# Refining a minibinder against a DHH family phosphoesterase

Target, a gammaproteobacterial DHH family phosphoesterase (possibly a single domain): MIYVFGHQNPDSDSICSALVTADWLNMLGKFATPFRLGEITPETAFILQQAGVEAPRLLSEDLSGTSVWLVDFTDAEQGPPSLALSNICL

Starting minibinder, 66 residues: SPETIARSIVILYLMMQRGSKTGELLMKAMVKQLTEEMIEEAEKAFKKKGLDVEKLRELIKKFRSQ

Predicted starting complex, target first:
Amino acid sequence: MIYVFGHQNPDSDSICSALVTADWLNMLGKFATPFRLGEITPETAFILQQAGVEAPRLLSEDLSGTSVWLVDFTDAEQGPPSLALSNICL
Amino acid sequence: SPETIARSIVILYLMMQRGSKTGELLMKAMVKQLTEEMIEEAEKAFKKKGLDVEKLRELIKKFRSQ
């Protein structure tokens, strides 16, 4: 499974990026799941509700040995500590 | 923020072009919430990425009429 997520303290572009990137990867025959690293802002939550799109789940799992796809990241320090032990796909 | 919304619009547009249904649903919802300032920022973002601003304007008109 490919874990797709944006930075901590997510905003609308990081949430939307995770959702559509996972959707795109699944269209390509991969197995991708979108996640979030923090609380969704009220603005983002309203957009998801209006679109009828379920919010990504909070990522609380250990990422050791997992495949990850980072969206809206410039630095690994923006992710959870176990990110350094993962297989980063970009 | 208008900049954050603009970046969202770029990503959603690109994924809609690739056939993402999720991208289409999110774009339809977001377009209905856009202010003039947000549209201006989205047009700037399209220009920076080399994307066609007229396509964005057509999309906004289309989804707001639905």
């Amino acid at each position: 499974m490919i874990y797709v997520f944006g930075h901590q303290n997510p905003d609308s572009d990081s949430i939307c990026s995770a959702l559509v990137t996972a959707d795109w990867l699944n269209m390509l025959g991969k197995f991708a799941t979108p996640f979030r690293l923090g609380e969704i802002t009220p603005e983002t939550a309203f957009i998801l509700q209006q679109a009828g799109v379920e919010a990504p789940r909070l990522l609380s799992e250990d990422l050791s040995g997992t495949s990850v796809w980072l969206v809206d990241f410039t630095d690994a320090e923006q992710g959870p500590p176990s990110l350094a032990l993962s297989n980063i796909c970009l | 923020s208008p900049e954050t919304i603009a970046r969202s619009i770029v990503i959603l547009y690109l994924m809609m072009q690739r056939g993402s249904k999720t991208g289409e649903l999110l774009m339809k919802a977001m377009v209905k919430q856009l202010t003039e300032e947000m549209i201006e920022e989205a047009e700037k973002a399209f220009k920076k990425k080399g994307l066609d601003v007229e396509k964005l304007r057509e999309l906004i008109k289309k989804f707001r009429s639905q």

The target's site combined acidic residues (Asp11, Asp13, Asp23, Glu43) with a largely helical, nonpolar surface including Cys16, Leu19, Val20, Trp24, Ile47 and Val53. The binder met it with two helices and their connecting loop. All structures and binding changes here were computed, not measured in the lab.

Each step made substitutions in the parent sequence, the binder's best version so far.

## Step 1: Leu12His + Leu25Arg

The Leu12His + Leu25Arg mutation was predicted to compromise affinity severely. The binder's leucines had packed against target Val20 and Val53, respectively, and the variant had no reliable pose. Polar groups may have suited these nonpolar contacts poorly, but the substitutions' effects could not be separated. The parent stayed.

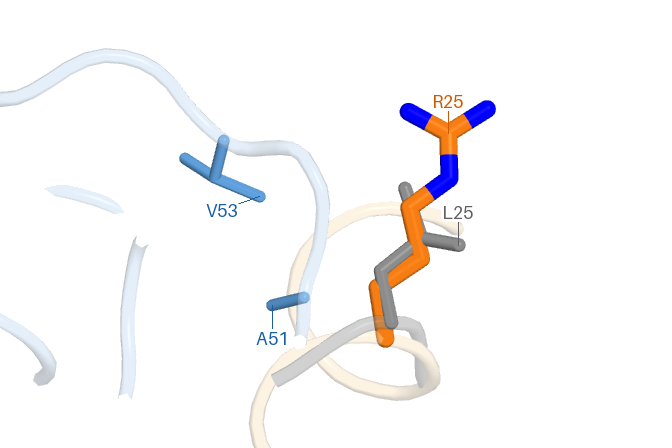
Leu25Arg near target Ala51 and Val53, with the old side chain gray, the new one orange and target residues blue. Dashes in these pictures mark polar contacts in a single prediction; some don't hold up in repeat predictions, and the text doesn't count them.

## Step 2: Met15Trp

As far as predicted binding went, Met15Trp was detrimental. Tryptophan lay against target Val20 and Trp24, as methionine had, and contacts even appeared elsewhere along the first helix. The contacts did not explain the decline, and methionine was kept.

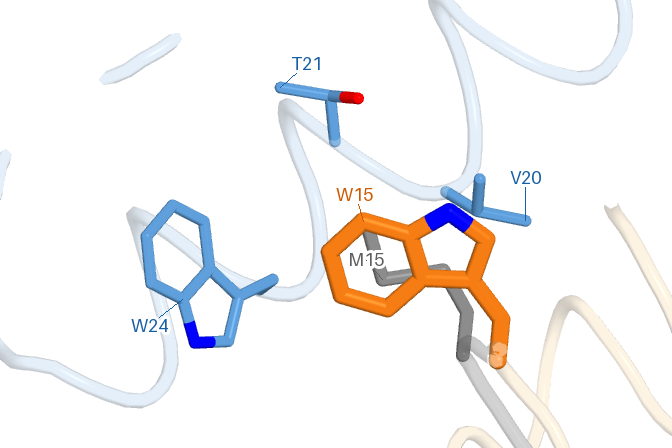
Met15Trp beside target Val20, Thr21 and Trp24.

## Step 3: Arg18Phe

Arg18Phe left modelled binding about the same. The binder shifted, but phenylalanine rested on target Trp24 as arginine had, suggesting that this contact did not require a positive charge. The parent was retained.

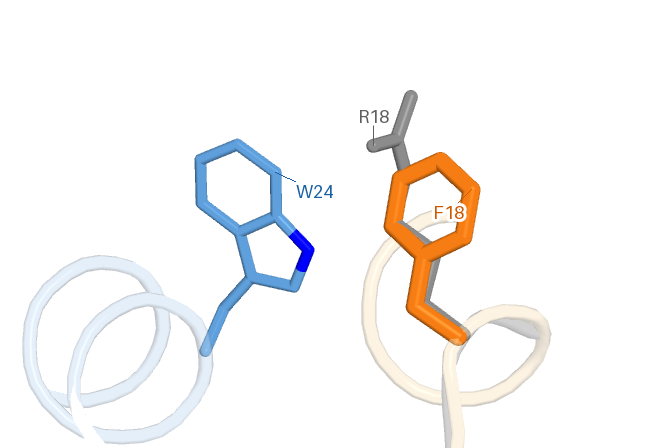
Arg18Phe beside target Trp24.

## Step 4: Ile11Arg + Thr22Ser

The Ile11Arg + Thr22Ser mutant was classed as strongly affinity-reducing in the prediction. Binder Ile11 had packed on target Ser17, while Thr22 had touched and hydrogen-bonded to target Asp23. No dependable pose emerged. Arginine's bulk or the loss of threonine's methyl group could have been responsible, and neither substitution was kept.

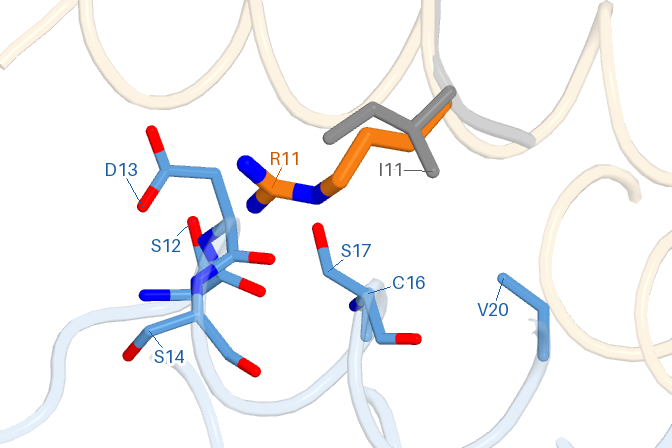
Ile11Arg, overlaid on the earlier pose, near target Asp13, Cys16, Ser17 and Val20.

## Step 5: Thr4Ser + Leu25Arg

The Thr4Ser + Leu25Arg mutation boosted predicted affinity. Binder Ser4 kept threonine's contact with target Asp11 and added hydrogen bonds to Ser12 and the backbone of Ser12 and Asp13. Arg25 packed on target Val53, as leucine had, and binder Ser1 and Ile5 gained contacts with target Glu43.

The smaller serine may have let the helix settle closer, although credit belonged to the pair. Arg25 was evidently tolerable, casting suspicion on His12 in step 1. This variant became the parent sequence.

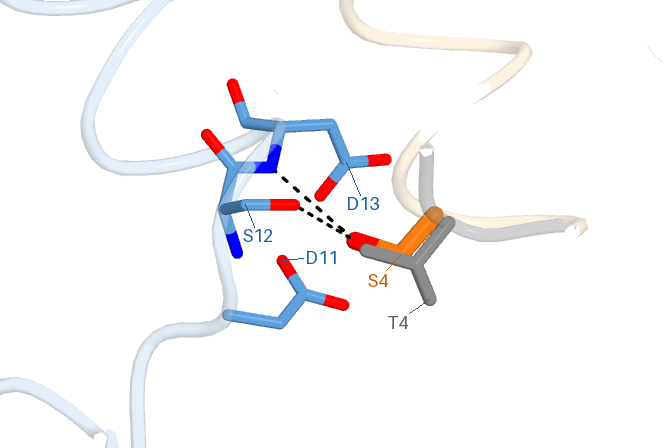
Thr4Ser beside target Asp11, Ser12 and Asp13.

## Step 6: Arg25Val

For expected binding, Arg25Val was highly detrimental. The binder's arginine had lain against target Val53, and with valine no trustworthy pose was found. The short, branched side chain may have lacked reach or suited the second helix poorly. Arginine stayed.

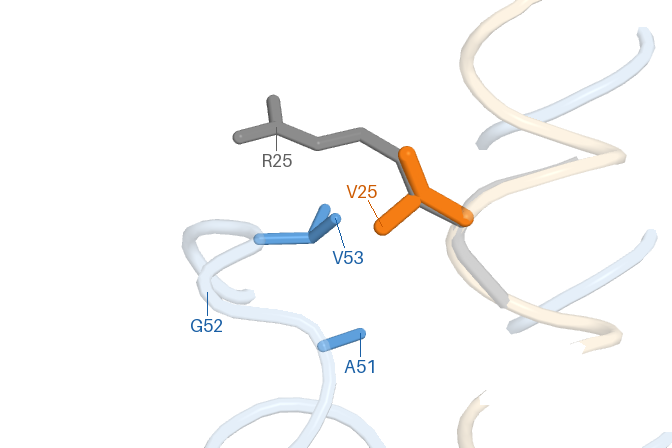
Arg25Val near target Ala51, Gly52 and Val53.

## Step 7: Ser4Leu + Ser8Phe + Leu26Ala

Ser4Leu + Ser8Phe + Leu26Ala gave a much worse predicted binder, with no reliable pose. Both serines had hydrogen-bonded to target Ser12 and Asp13, while Leu26 had covered target Cys16, Leu19 and Val53. The substitutions put bulk in place of hydroxyls and trimmed a hydrophobic contact, any of which could have hurt. All were discarded.

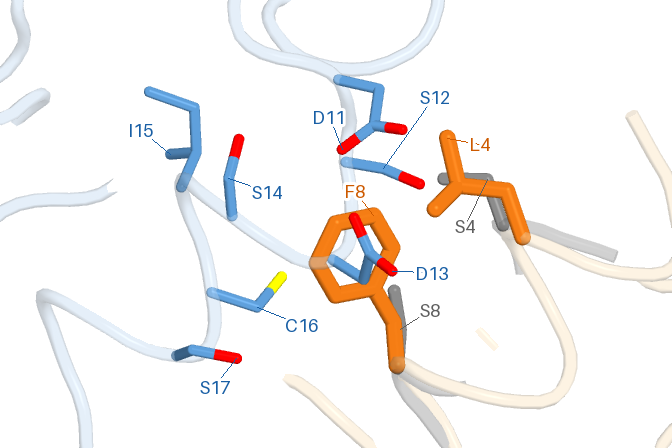
Ser8Phe and Ser4Leu, overlaid on the earlier pose, along target residues Asp11 to Ser17.

## Step 8: Arg18Glu + Arg25Gln

The Arg18Glu + Arg25Gln mutant came out roughly affinity-neutral in the calculation. The arginines' contacts with target Trp24 and Val53 disappeared: binder Glu18 sat near the like-charged target Glu43, and Gln25 had no stable partner. Because the binder docked differently, this said little about tolerance in the original pose. The parent remained.

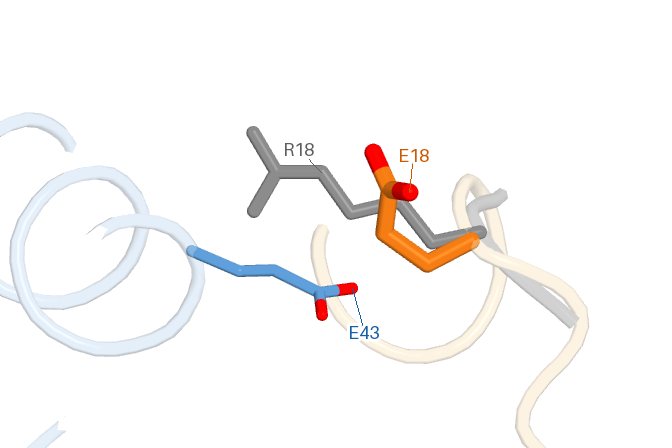
Arg18Glu near target Glu43, with the old binder overlaid on the new pose.

## Step 9: Arg18Ala + Arg25Leu

The Arg18Ala + Arg25Leu mutation sharply compromised computed affinity. Neither new residue held steady contact with the target, leaving Trp24 and Val53 without these partners. The pose shifted, and although binder Ile11 reached target Val20, Ser1 lost its bond to target Glu43 and Ser4 its contact with Asp11 and a bond to Ser12. The disturbance thus spread well beyond the substitutions, which were dropped.

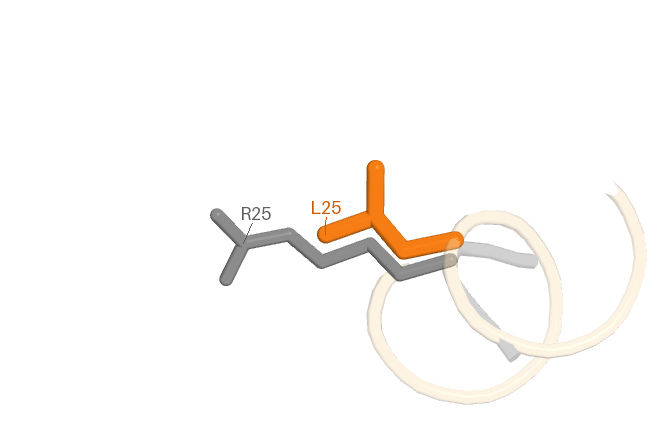
Arg25Leu, with the old binder overlaid on the new pose and no target residue close enough to draw.

## Step 10: Arg7Glu + Leu26Met

In terms of predicted binding, Arg7Glu + Leu26Met was very harmful. Binder Arg7 had formed salt bridges with target Asp11 and Asp13, whereas glutamate merely touched Asp13. Met26 preserved leucine's packing and also reached target Leu48. Reversing the charge beside the aspartates was the likelier cause, though it was not tested alone. The parent was kept.

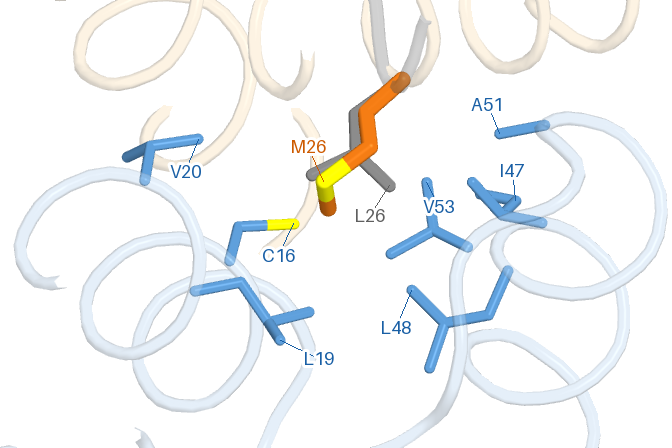
Leu26Met among target Cys16, Leu19, Leu48 and Val53.

## Step 11: Leu12Phe + Arg25Lys

Leu12Phe + Arg25Lys made a far poorer binder in the model. Binder Leu12 had only grazed target Cys16 and Val20, and Arg25 had rested on Val53. The variant could not be placed convincingly. As with histidine earlier, a ring at position 12 may have fitted badly, but lysine could also have contributed. Neither was adopted.

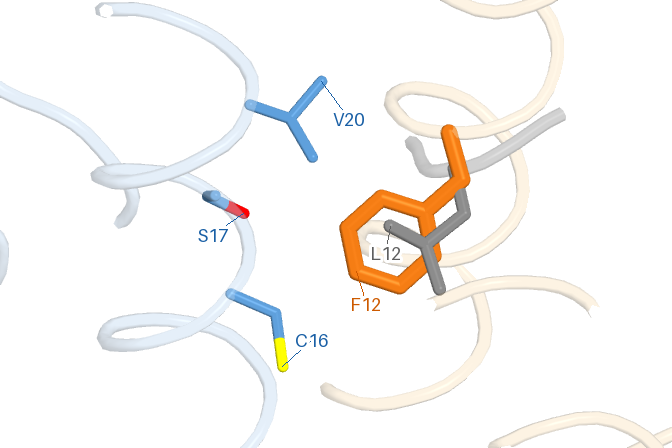
Leu12Phe near target Cys16, Ser17 and Val20.

## Step 12: Arg25Phe

The Arg25Phe mutant was classified as about neutral for predicted affinity. The binder took a different pose, in which phenylalanine made no lasting target contact, so the result did not show that a ring could replace arginine on target Val53. The parent stood.

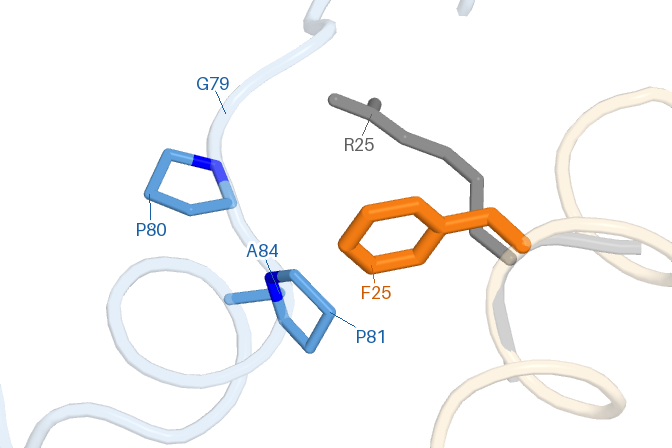
Arg25Phe near target Gly79, Pro80, Pro81 and Ala84, with the old binder overlaid on the new pose.

## Step 13: Ser20Ile

The Ser20Ile mutation raised predicted affinity. In the binder's loop, serine had hydrogen-bonded to target Asp23; isoleucine instead packed against Val20, Asp23, Trp24 and Met27. Binder Thr22 lost its packing and backbone bond with Asp23, and Ser8 its bond to target Ser12. Covering the mostly nonpolar patch apparently outweighed these losses, plausibly because exposed hydrogen bonds compete with water. This variant became the parent sequence.

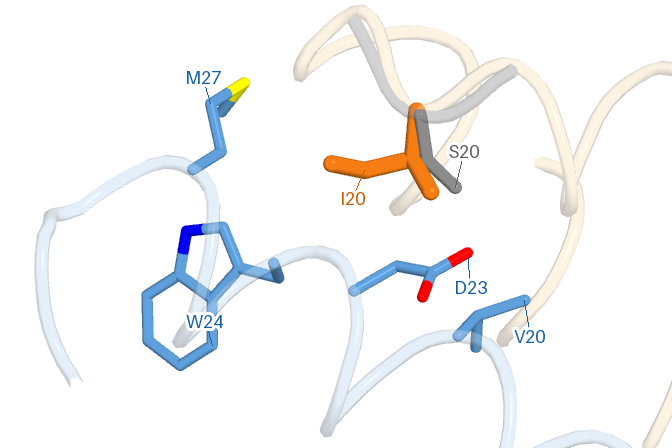
Ser20Ile against target Val20, Asp23, Trp24 and Met27.

## Step 14: Ser8Tyr

As far as modelled binding went, Ser8Tyr was severely detrimental. Binder Ser8 had hydrogen-bonded to the backbone of target Asp13, and tyrosine left no credible pose. A ring probably could not fit so close to the target's main chain, consistent with step 7. Serine was retained.

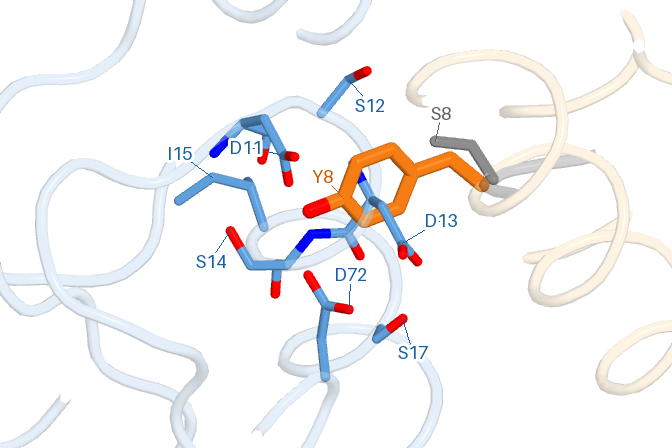
Ser8Tyr, overlaid on the earlier pose, near target Asp11, Ser12, Asp13 and Asp72.

## Step 15: Ser8Ala + Lys21Ser

Ser8Ala + Lys21Ser produced a worse predicted binder. Binder Ala8 could not make serine's bond to the target's Asp13 backbone and touched Val20 in a shifted pose. Position 21 had no steady target contact before or after. The hydroxyl at position 8 may have helped hold the helix in register, although Lys21Ser could not be excluded. The parent stayed.

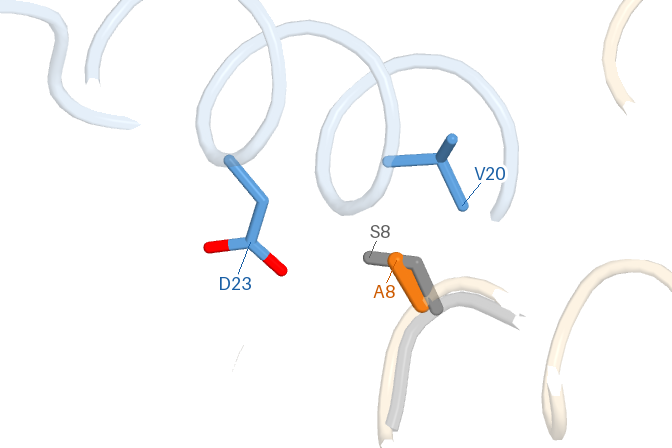
Ser8Ala near target Val20 and Asp23, with the old binder overlaid on the new pose.

## Step 16: Glu3Lys + Arg18Lys + Met30Ile

The Glu3Lys + Arg18Lys + Met30Ile mutant was predicted to be affinity-enhancing. Binder Lys18 and Ile30 kept their predecessors' packing on target Trp24 and Ile47, respectively, while position 3 remained without a stable contact. Binder Ser8 gained packing on target Asp13, and Leu12 on Cys16. A closer fit or added positive charge near the acidic site may have helped, but no substitution could be singled out. All three were carried forward.

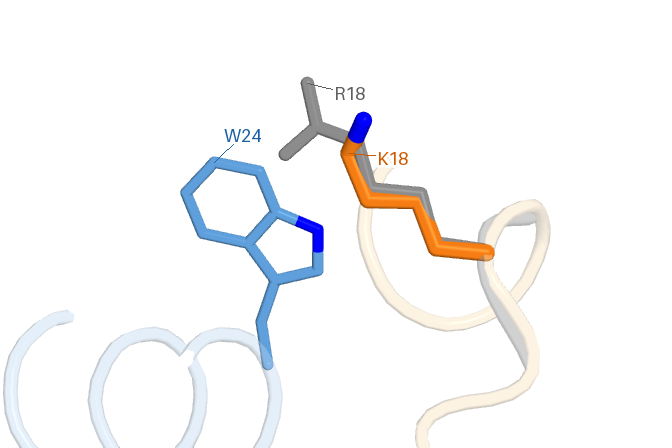
Arg18Lys beside target Trp24.

## The resulting design

The best design came from step 16: SPKSIARSIVILYLMMQKGIKTGERLMKAIVKQLTEEMIEEAEKAFKKKGLDVEKLRELIKKFRSQ

It carried Glu3Lys + Thr4Ser + Arg18Lys + Ser20Ile + Leu25Arg + Met30Ile. Its predicted binding was far better than the starting design's, and its interface was modelled with confidence.

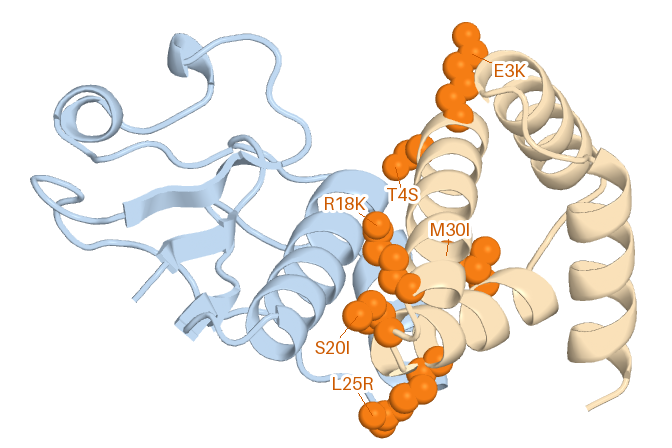
The final complex, with the target pale blue, the binder pale orange and side chains that differ from the start as orange spheres.

## What this target wants

At the target's Asp11 to Asp13 stretch, the predictions favored small hydrogen-bonding side chains at binder positions 4 and 8, with arginine at 7 to pair with the aspartates. Variants with a ring at 8 or an acid at 7 fared badly.

Over the target's nonpolar surface, they favored aliphatic side chains: binder Leu12 on Cys16 and Val20, Met15 on Val20 and Trp24, Leu26 on Cys16 and Val53, and Ile30 on Ile47. The clearest single gain came from Ile20, against the patch around target Trp24 and Met27. Rings at binder positions 12 and 15 appeared only in poorer variants.

Binder position 18 was more permissive, with lysine, arginine or phenylalanine able to rest on target Trp24. At 25 the predictions favored arginine, which in the final model packed on target Val53 and hydrogen-bonded to the backbone of Ala51 and Gly52. Valine there was one to avoid, and glutamine or phenylalanine matched the parent only in a different pose.